The site on this WXG100 family type VII secretion target posed a problem of mixed chemistry. Its helices presented leucine, valine and alanine side chains among polar and charged ones, so a binder had to cover hydrophobic surface without burying polar groups unpaired. The binder was a 124-residue nanobody with three binding loops, CDR1 to CDR3.

Target sequence: MAFKGMNPEEGREVAQGVTEAGSQILELIDGVTQLVNSVEWVGPDYDAYRDEWNSFLSGPVAELVNGLEAKGKELTQHAEEQDVTSNQG

Starting nanobody: QVQLVESGGGLVQAGDSLTLSCAASGRTDSTNTMGWFRQHPGKEREFVASIRLTIPKTYYADSVKGRFTISRDDVKNMVYLQMNSLKPEDTAVYYCAASKLIVLISRADDYDYWGQGTQVTVSS

Co-folded model of the target and the binder:
């Protein structure tokens, strides 16, 4: 077997891609959230919609983005471990 | 429950710099955005700056852009506000705030936790 483990530079590039995907998702969500917050809509129906929107942000959106961040950190840790292994070998 | 404690306020001269600190403790694992607000006497709190903690990004009020910098120390659970080129108009009580929302937010109503505030006074 000529190669085992991860190429650290490729691992870091993939980790950066995962983080960039999370950033792009948040840029879109930030934009839509600003639209939701700026609409001329007054009353209890808007208050309820805003509460549901905030639940969407604190639930599913947060879970997705935090998951992506965790996966990116996991790849970075693997790349760091490969650097240590390579320097010792 | 998240507890926020601000520090670093004081009396300074126009043109000076000052760094505010906000220590976060408690159940901070659900906190995704932190920010700074300020309150001038007799006014409502106004947005100063925010930072998204997950996949970090910053956002600033126009009145402080280029002079203030928000930053974080993830290991210490600290958020900082570096205030440069201070003006008498920056005189206010500065509040640290934290939110469960994972977006950049400037509305006070969207922040869940608040500190007690620290006074910054800028004399001419």
């Amino acid at each position: 077997m000529a190669f085992k483990g991860m190429n650290p530079e490729e691992g870091r590039e993939v980790a950066q891609g995962v983080t960039e995907a999370g950033s792009q998702i948040l840029e879109l969500i930030d934009g839509v959230t600003q639209l939701v917050n700026s609409v001329e809509w007054v009353g209890p129906d808007y208050d309820a919609y805003r509460d549901e929107w905030n639940s969407f942000l604190s639930g599913p959106v947060a879970e997705l983005v935090n998951g992506l961040e965790a996966k990116g950190k996991e790849l970075t840790q693997h790349a760091e471990e490969q650097d240590v292994t390579s320097n010792q070998g | 429950q998240v507890q926020l404690v601000e520090s670093g306020g004081g009396l300074v001269q126009a043109g000076d710099s000052l760094t505010l600190s906000c220590a976060a403790s408690g159940r901070t694992d659900s906190t995704n955005t932190m920010g700074w607000f300020r309150q001038h006497p007799g006014k409502e709190r106004e947005f100063v700056a925010s930072i998204r903690l997950t996949i970090p990004k910053t956002y600033y009020a126009d009145s402080v852009k280029g002079r203030f910098t928000i930053s974080r120390d993830d290991v210490k659970n600290m958020v900082y506000l570096q205030m440069n080129s201070l003006k008498p108009e920056d005189t206010a009580v500065y509040y640290c705030a934290a939110s469960k929302l994972i977006v950049l937010i400037s509305r006070a109503d969207d922040y869940d936790y608040w500190g007690q505030g620290t006074q910054v006074t800028v004399s001419s």

Residues are numbered sequentially along each chain, not by an antibody scheme. Every structure and every gain, loss or neutral effect was computed, not measured.

## Step 1: Asp110

Leucine in place of the nanobody's Asp110 was predicted to be unfavorable to binding. It removed a negative charge from CDR3, but neither version could be placed reliably on the target, so no contact explained the result.

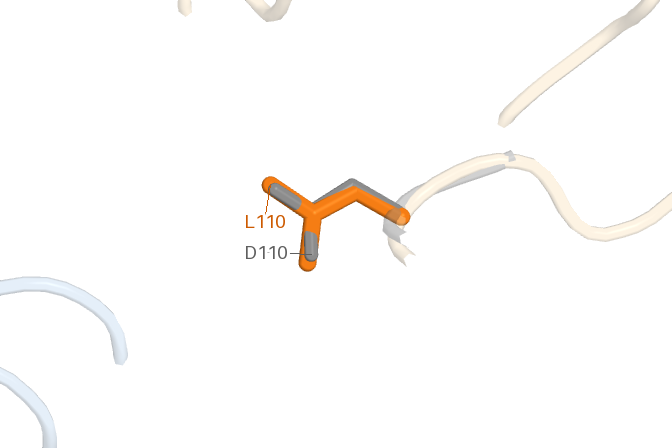
Leucine (orange) in place of Asp110 (gray), with the old binder laid onto the new pose and no target residue (blue in other close-ups) near enough to draw. In every panel, a dashed line is a polar contact in that particular model; the text follows the consensus of the predictions, so the two can differ.

## Step 2: Arg52 and Arg107

Proline in place of Arg52, with aspartate in place of Arg107, was predicted to weaken binding. The loops lost positive charge, but without a trustworthy model of the complex the cause stayed unknown.

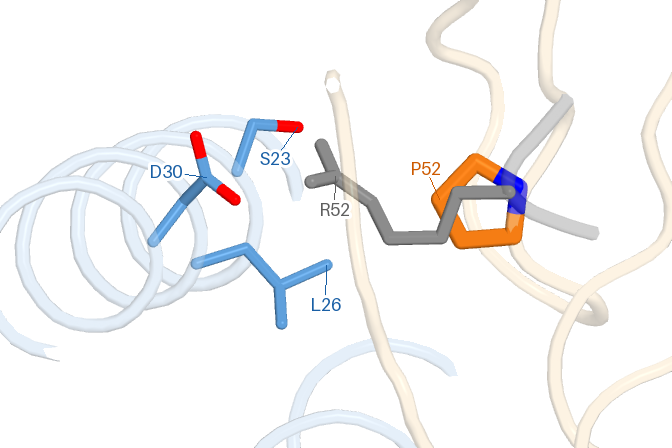
Proline in place of Arg52, with target Ser23, Leu26 and Asp30.

## Step 3: Leu104 and Asp110

In predicted binding, arginine in place of Leu104 and proline in place of Asp110 were a step backward. Both lay in CDR3, whose position on the target remained uncertain.

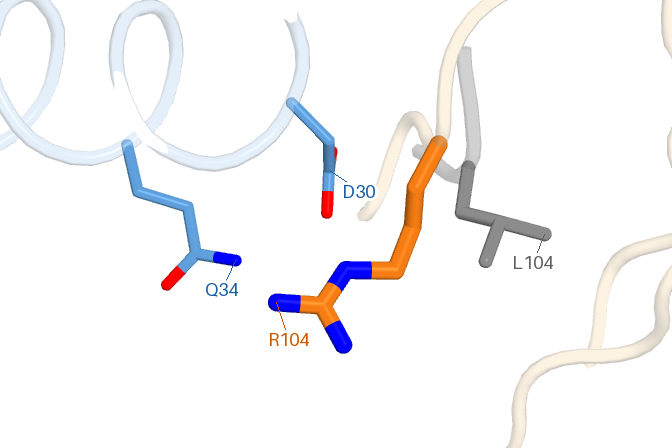
Arginine in place of Leu104, with target Asp30 and Gln34.

## Step 4: Ile55

Valine in place of Ile55 seemed inconsequential for modelled binding. Shortening this CDR2 side chain by one carbon left the binding mode unresolved, and isoleucine stayed.

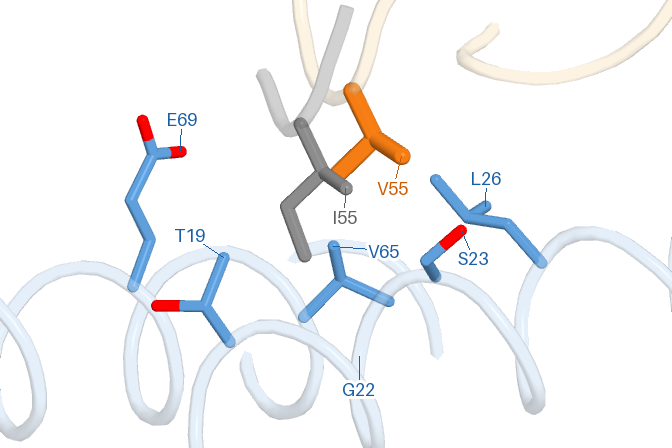
Valine in place of Ile55, with target residues including Gly22, Leu26 and Glu69.

## Step 5: Leu101 and Arg107

In our computational screen, arginine in place of Leu101 and glycine in place of Arg107 were predicted to weaken binding. The pair moved a positive charge along CDR3, again with no dependable contacts to interpret. The starting design remained the running best.

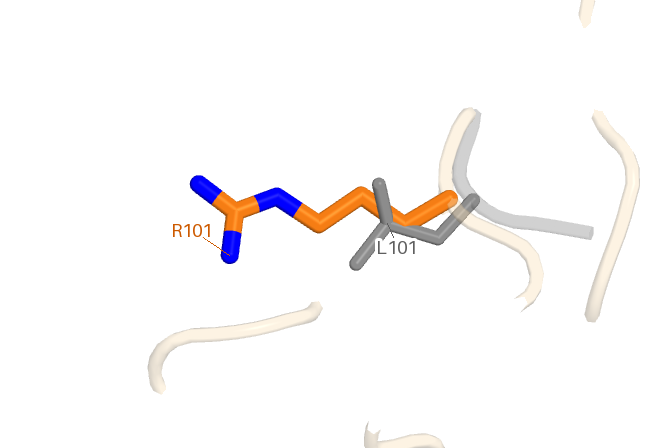
Arginine in place of Leu101, with the old binder laid onto the new pose and no target residue near enough to draw.

## Step 6: Ile102

Proline in place of Ile102 was an improvement in predicted binding and was carried forward. The nanobody now took a defined position, with this CDR3 proline against the target's hydrophobic Leu57, Val61 and Ala62. Proline offers a nonpolar ring and restricts the backbone, so it may have held the loop in a shape suited to that patch.

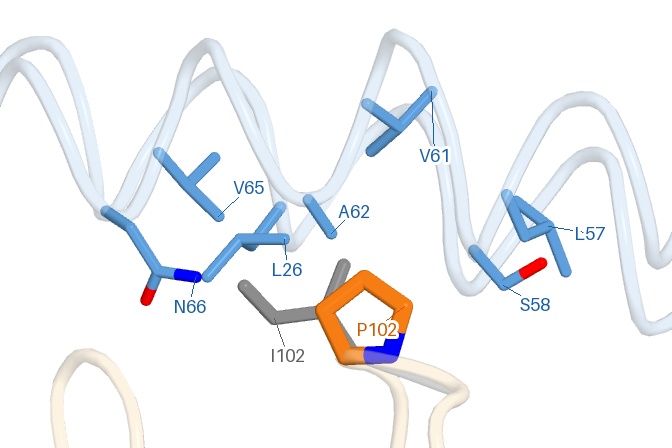
Proline in place of Ile102, with target residues including Leu57, Val61 and Ala62.

## Step 7: Leu101 and Val103

Phenylalanine in place of Leu101, with alanine in place of Val103, appeared strongly unfavorable to modelled binding. Flanking the proline, Leu101 had rested on target Asn54 and Leu57, and Val103 on target Asp30 and Leu57. With one enlarged and the other shortened, the complex could no longer be modelled reliably.

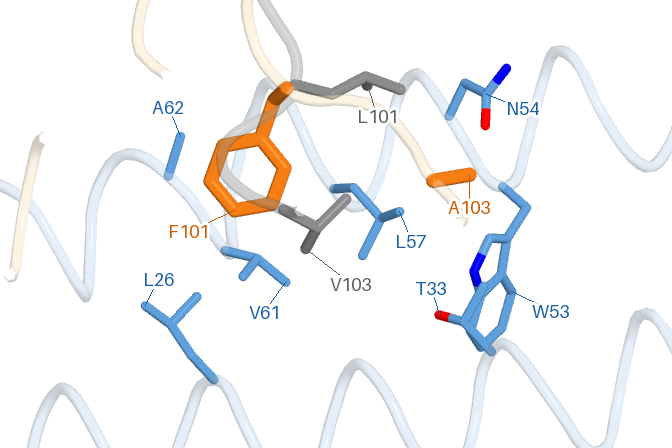
Phenylalanine in place of Leu101 and alanine in place of Val103, with target residues including Trp53, Asn54 and Leu57.

## Step 8: Leu101 and Val103

Tyrosine in place of Leu101 and phenylalanine in place of Val103 were predicted to weaken binding greatly. The defined arrangement around target Leu57 was lost again. This pair and the previous one both put an aromatic ring at nanobody position 101, hinting at limited room, though neither isolated it.

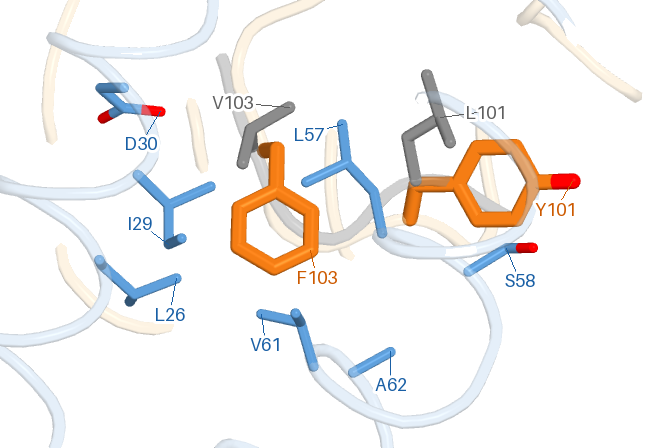
Tyrosine in place of Leu101 and phenylalanine in place of Val103, with target residues including Asp30, Leu57 and Ser58.

## Step 9: Leu53 and Ile55

Glutamate in place of Leu53, with threonine in place of Ile55, set predicted binding back. Leu53 had only grazed target Glu69, and the glutamate found no lasting partner. Ile55 had covered target Gly22, Ser23 and Leu26 and made a backbone hydrogen bond to Glu69, whereas threonine kept only Ser23.

Nanobody Thr54 shifted its packing from target Asn66 to Leu26, and nanobody Leu104 gained a backbone hydrogen bond to target Asp30, which apparently did not compensate.

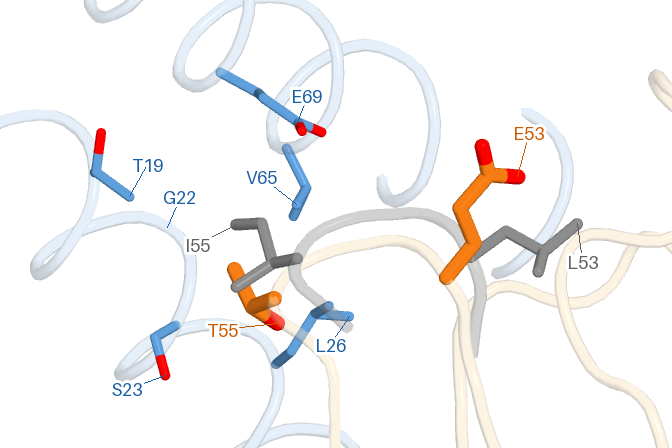
Glutamate in place of Leu53 and threonine in place of Ile55, with target residues including Ser23, Leu26 and Glu69.

## Step 10: Thr31 and Pro102

Valine in place of Thr31 and isoleucine in place of Pro102 seemed unfavorable to computed binding. Thr31, in CDR1, had made no consistent contact, while Pro102 had sat on target Leu57, Val61 and Ala62. The binding mode became uncertain again, most plausibly because the proline was gone.

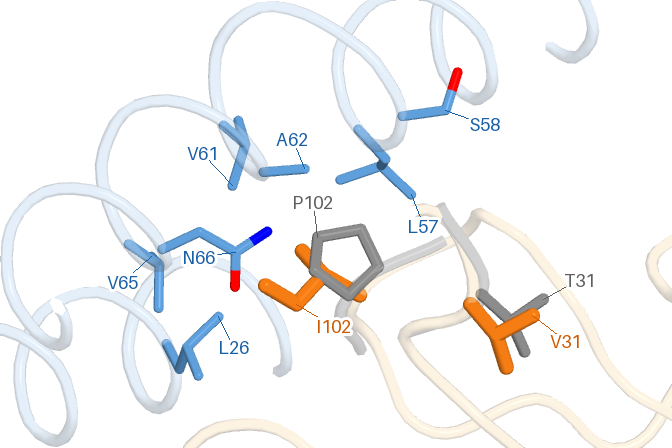
Valine in place of Thr31 and isoleucine in place of Pro102, with target residues including Leu57, Val61 and Ala62.

## Step 11: Thr54 and Ile55

Valine in place of Thr54 and leucine in place of Ile55 were predicted to strengthen binding greatly, and both entered the running best. Valine gave up threonine's hydrogen bond to target Asn66 but still lay against Val65 and Asn66, and added Glu69. Leucine kept target Gly22, Leu26 and the backbone hydrogen bond to Glu69, while trading Ser23 for packing against Thr19, Val65 and Glu69. Nanobody Pro102 also reached target Leu26.

A closer nonpolar fit across the helices probably explained the gain, although the share of each substitution was unknown.

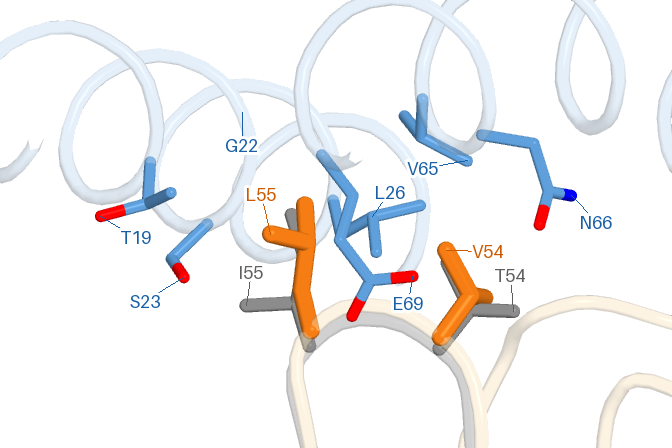
Valine in place of Thr54 and leucine in place of Ile55, with target residues including Thr19, Val65, Asn66 and Glu69.

## Step 12: Leu101 and Val103

In predicted binding, valine in place of Leu101 and arginine in place of Val103 improved on the running best, and both were kept. The smaller Val101 stayed on target Leu57 and exchanged Asn54 for Ser58. Where Val103 had merely touched target Asp30, arginine formed a salt bridge with it and lay against Thr33. Pairing that carboxylate plausibly helped, but the valine may also have contributed.

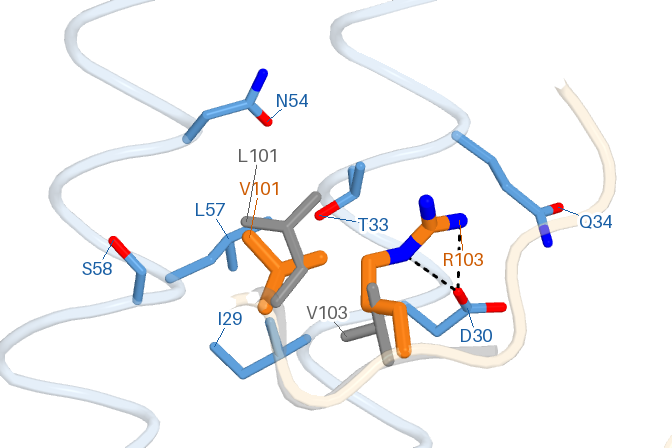
Valine in place of Leu101 and arginine in place of Val103, with target residues including Asp30, Thr33, Leu57 and Ser58.

## Step 13: Val54 and Arg103

Threonine in place of Val54, with isoleucine in place of Arg103, appeared unfavorable to modelled binding. Threonine kept valine's packing and restored the hydrogen bond to target Asn66. Isoleucine met target Ile29, Thr33 and Leu57 but could not pair with Asp30. Nanobody Val101 left target Ser58, while nanobody Arg107 and Asp110 gained hydrogen bonds to target Asn37 and Asn54, respectively. The added bonds seemingly mattered less than the lost salt bridge, the loss of valine, or both.

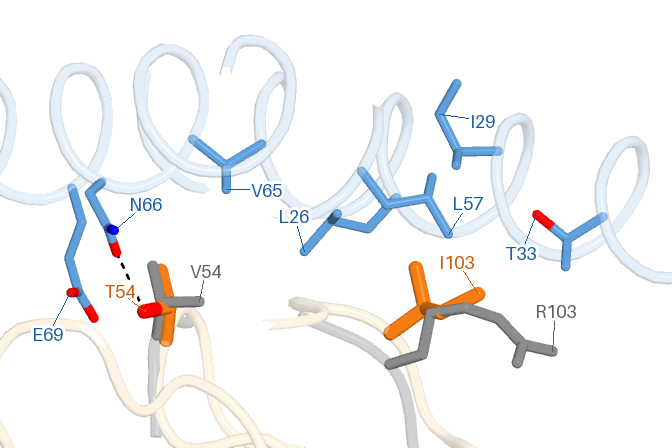
Threonine in place of Val54 and isoleucine in place of Arg103, with target residues including Ile29, Thr33 and Asn66.

## Step 14: Val54

Isoleucine in place of Val54 was predicted to weaken binding. It retained target Val65 and Asn66 but swapped Glu69 for Ala62. Nanobody Asn32 lost its hydrogen bond to target Asn66, and Val101 its contact with target Ser58, suggesting that one extra carbon could shift the wider interface.

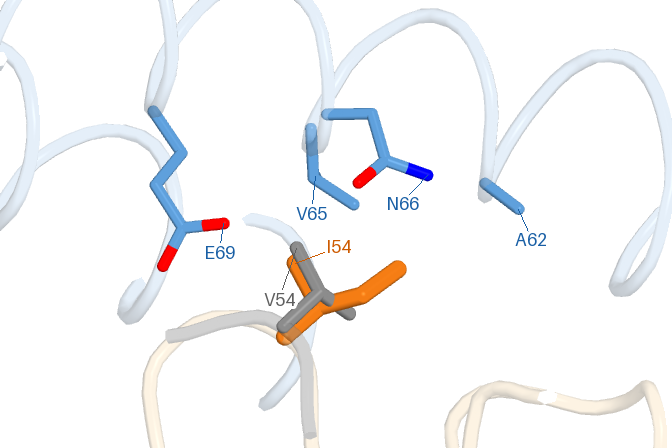
Isoleucine in place of Val54, with target Ala62, Val65, Asn66 and Glu69.

## Step 15: Val54 and Val101

Tyrosine in place of Val54 and leucine in place of Val101 were a large step backward in predicted binding. Tyrosine lost target Val65, which nanobody Leu55 picked up, and Leu101 touched target Asn54 instead of Ser58. Nanobody Asn32 lost its bond to target Asn66, and Pro102 came off target Leu26. The ring was probably too bulky, in keeping with the isoleucine result, though it was not tested alone.

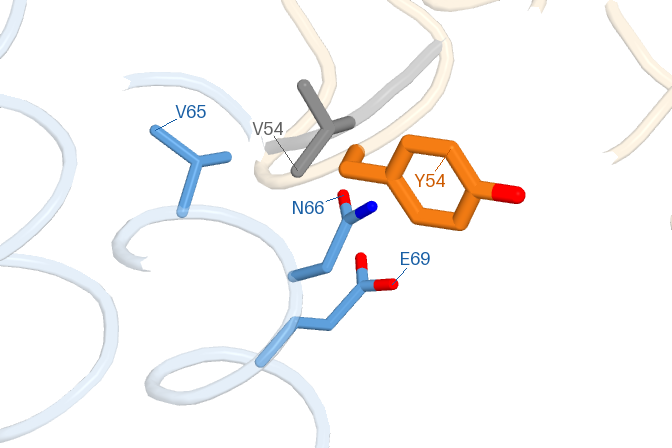
Tyrosine in place of Val54, with target Val65, Asn66 and Glu69.

## Step 16: Leu55 and Arg103

Isoleucine in place of Leu55, with valine in place of Arg103, seemed unfavorable to computed binding. Isoleucine preserved the backbone hydrogen bond but moved its packing from target Thr19 and Glu69 to Ser23 and Leu26. Valine touched target Ile29 and Asp30 without a salt bridge. Either change could have outweighed the contacts gained between nanobody Pro102 and target Val61, and between nanobody Asp110 and target Asn54.

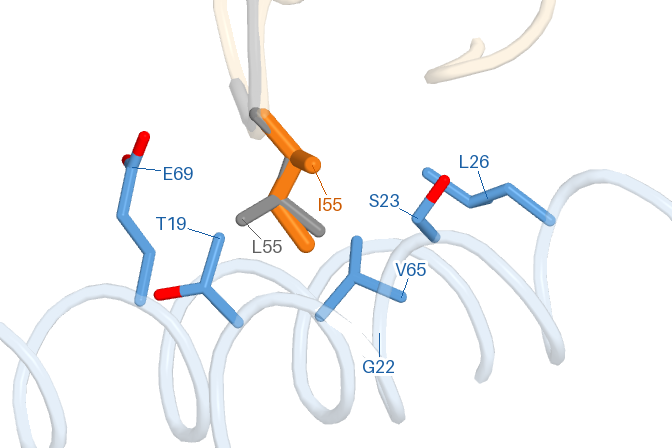
Isoleucine in place of Leu55, with target residues including Thr19, Ser23, Leu26 and Glu69.

## Step 17: Leu55

Threonine in place of Leu55 was predicted to weaken binding greatly. It touched only target Gly22 and Ser23, losing Thr19 and both the packing and the backbone hydrogen bond at Glu69. Nanobody Val101 also left target Ser58, and a new salt bridge from nanobody Arg52 to target Glu27 did not make up the difference. A short polar side chain likely could not fill the space over the target's glycine as leucine did.

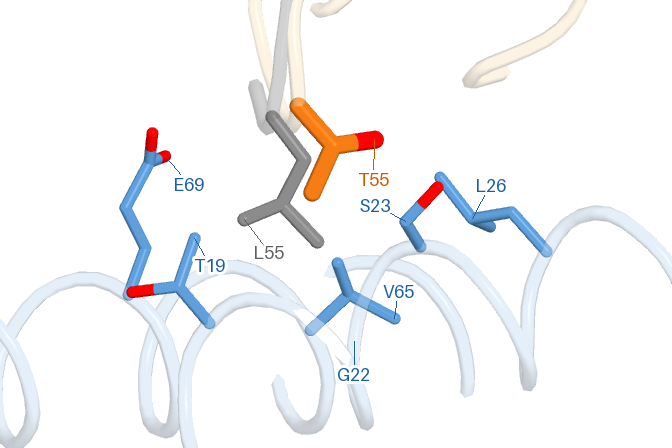
Threonine in place of Leu55, with target residues including Thr19, Gly22, Ser23 and Glu69.

## Step 18: Pro102 and Arg103

Isoleucine in place of Pro102 and serine in place of Arg103 fell far behind the running best in predicted binding. Isoleucine kept target Leu26 and Ala62 and exchanged Leu57 for Val61 and Val65. Serine touched target Leu57 and reduced the Asp30 salt bridge to a hydrogen bond. Since hydrophobic contact remained ample, lost loop rigidity or charge pairing seemed the likelier cause.

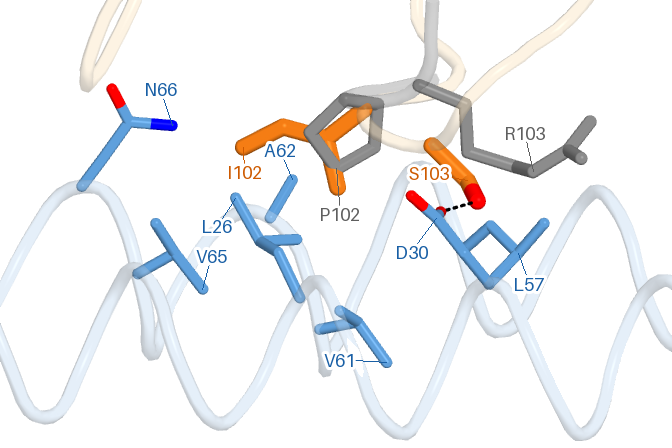
Isoleucine in place of Pro102 and serine in place of Arg103, with target residues including Leu26, Asp30, Leu57 and Val65.

## The final design

The best design overall came from step 12 and carried Val54, Leu55, Val101, Pro102 and Arg103. It was predicted to bind far better than the start, with moderate confidence in the modelled interface.

Final sequence: QVQLVESGGGLVQAGDSLTLSCAASGRTDSTNTMGWFRQHPGKEREFVASIRLVLPKTYYADSVKGRFTISRDDVKNMVYLQMNSLKPEDTAVYYCAASKVPRLISRADDYDYWGQGTQVTVSS

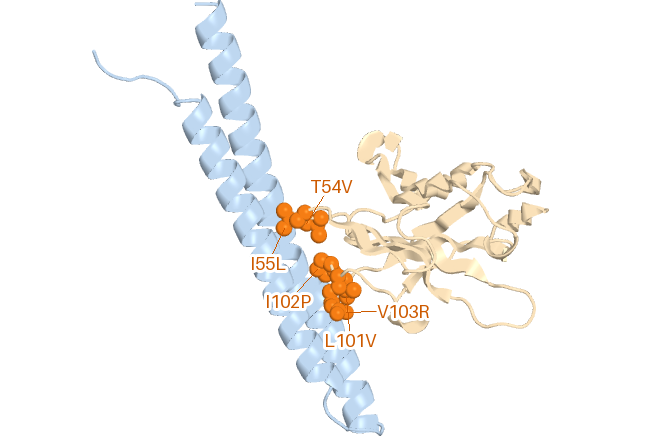
The whole final complex, with the target pale blue, the nanobody pale orange and the side chains that differ from the start as orange spheres.

In CDR3, the predictions favored proline at 102 on the hydrophobic patch of target Leu26, Leu57 and Ala62. Beside it they favored, as a pair, a compact valine at 101 against target Leu57 and Ser58 and an arginine at 103 to meet target Asp30. In CDR2, they favored a small nonpolar valine at 54 against target Val65, Asn66 and Glu69, and leucine at 55 over target Thr19 and Gly22, with a backbone hydrogen bond to Glu69. Nanobody Asn32 and Arg52 added contacts with target Asn66 and Leu26, respectively, while nanobody Arg107 near target Arg50 remained a possible repulsion.

The predictions argued against anything larger than valine at nanobody position 54, threonine at 55 and isoleucine at 102. On the evidence of paired substitutions only, they also disfavored aromatic rings at 101 and removal of the charge at 103. Extra polar contacts did not compensate when this close fit was disturbed.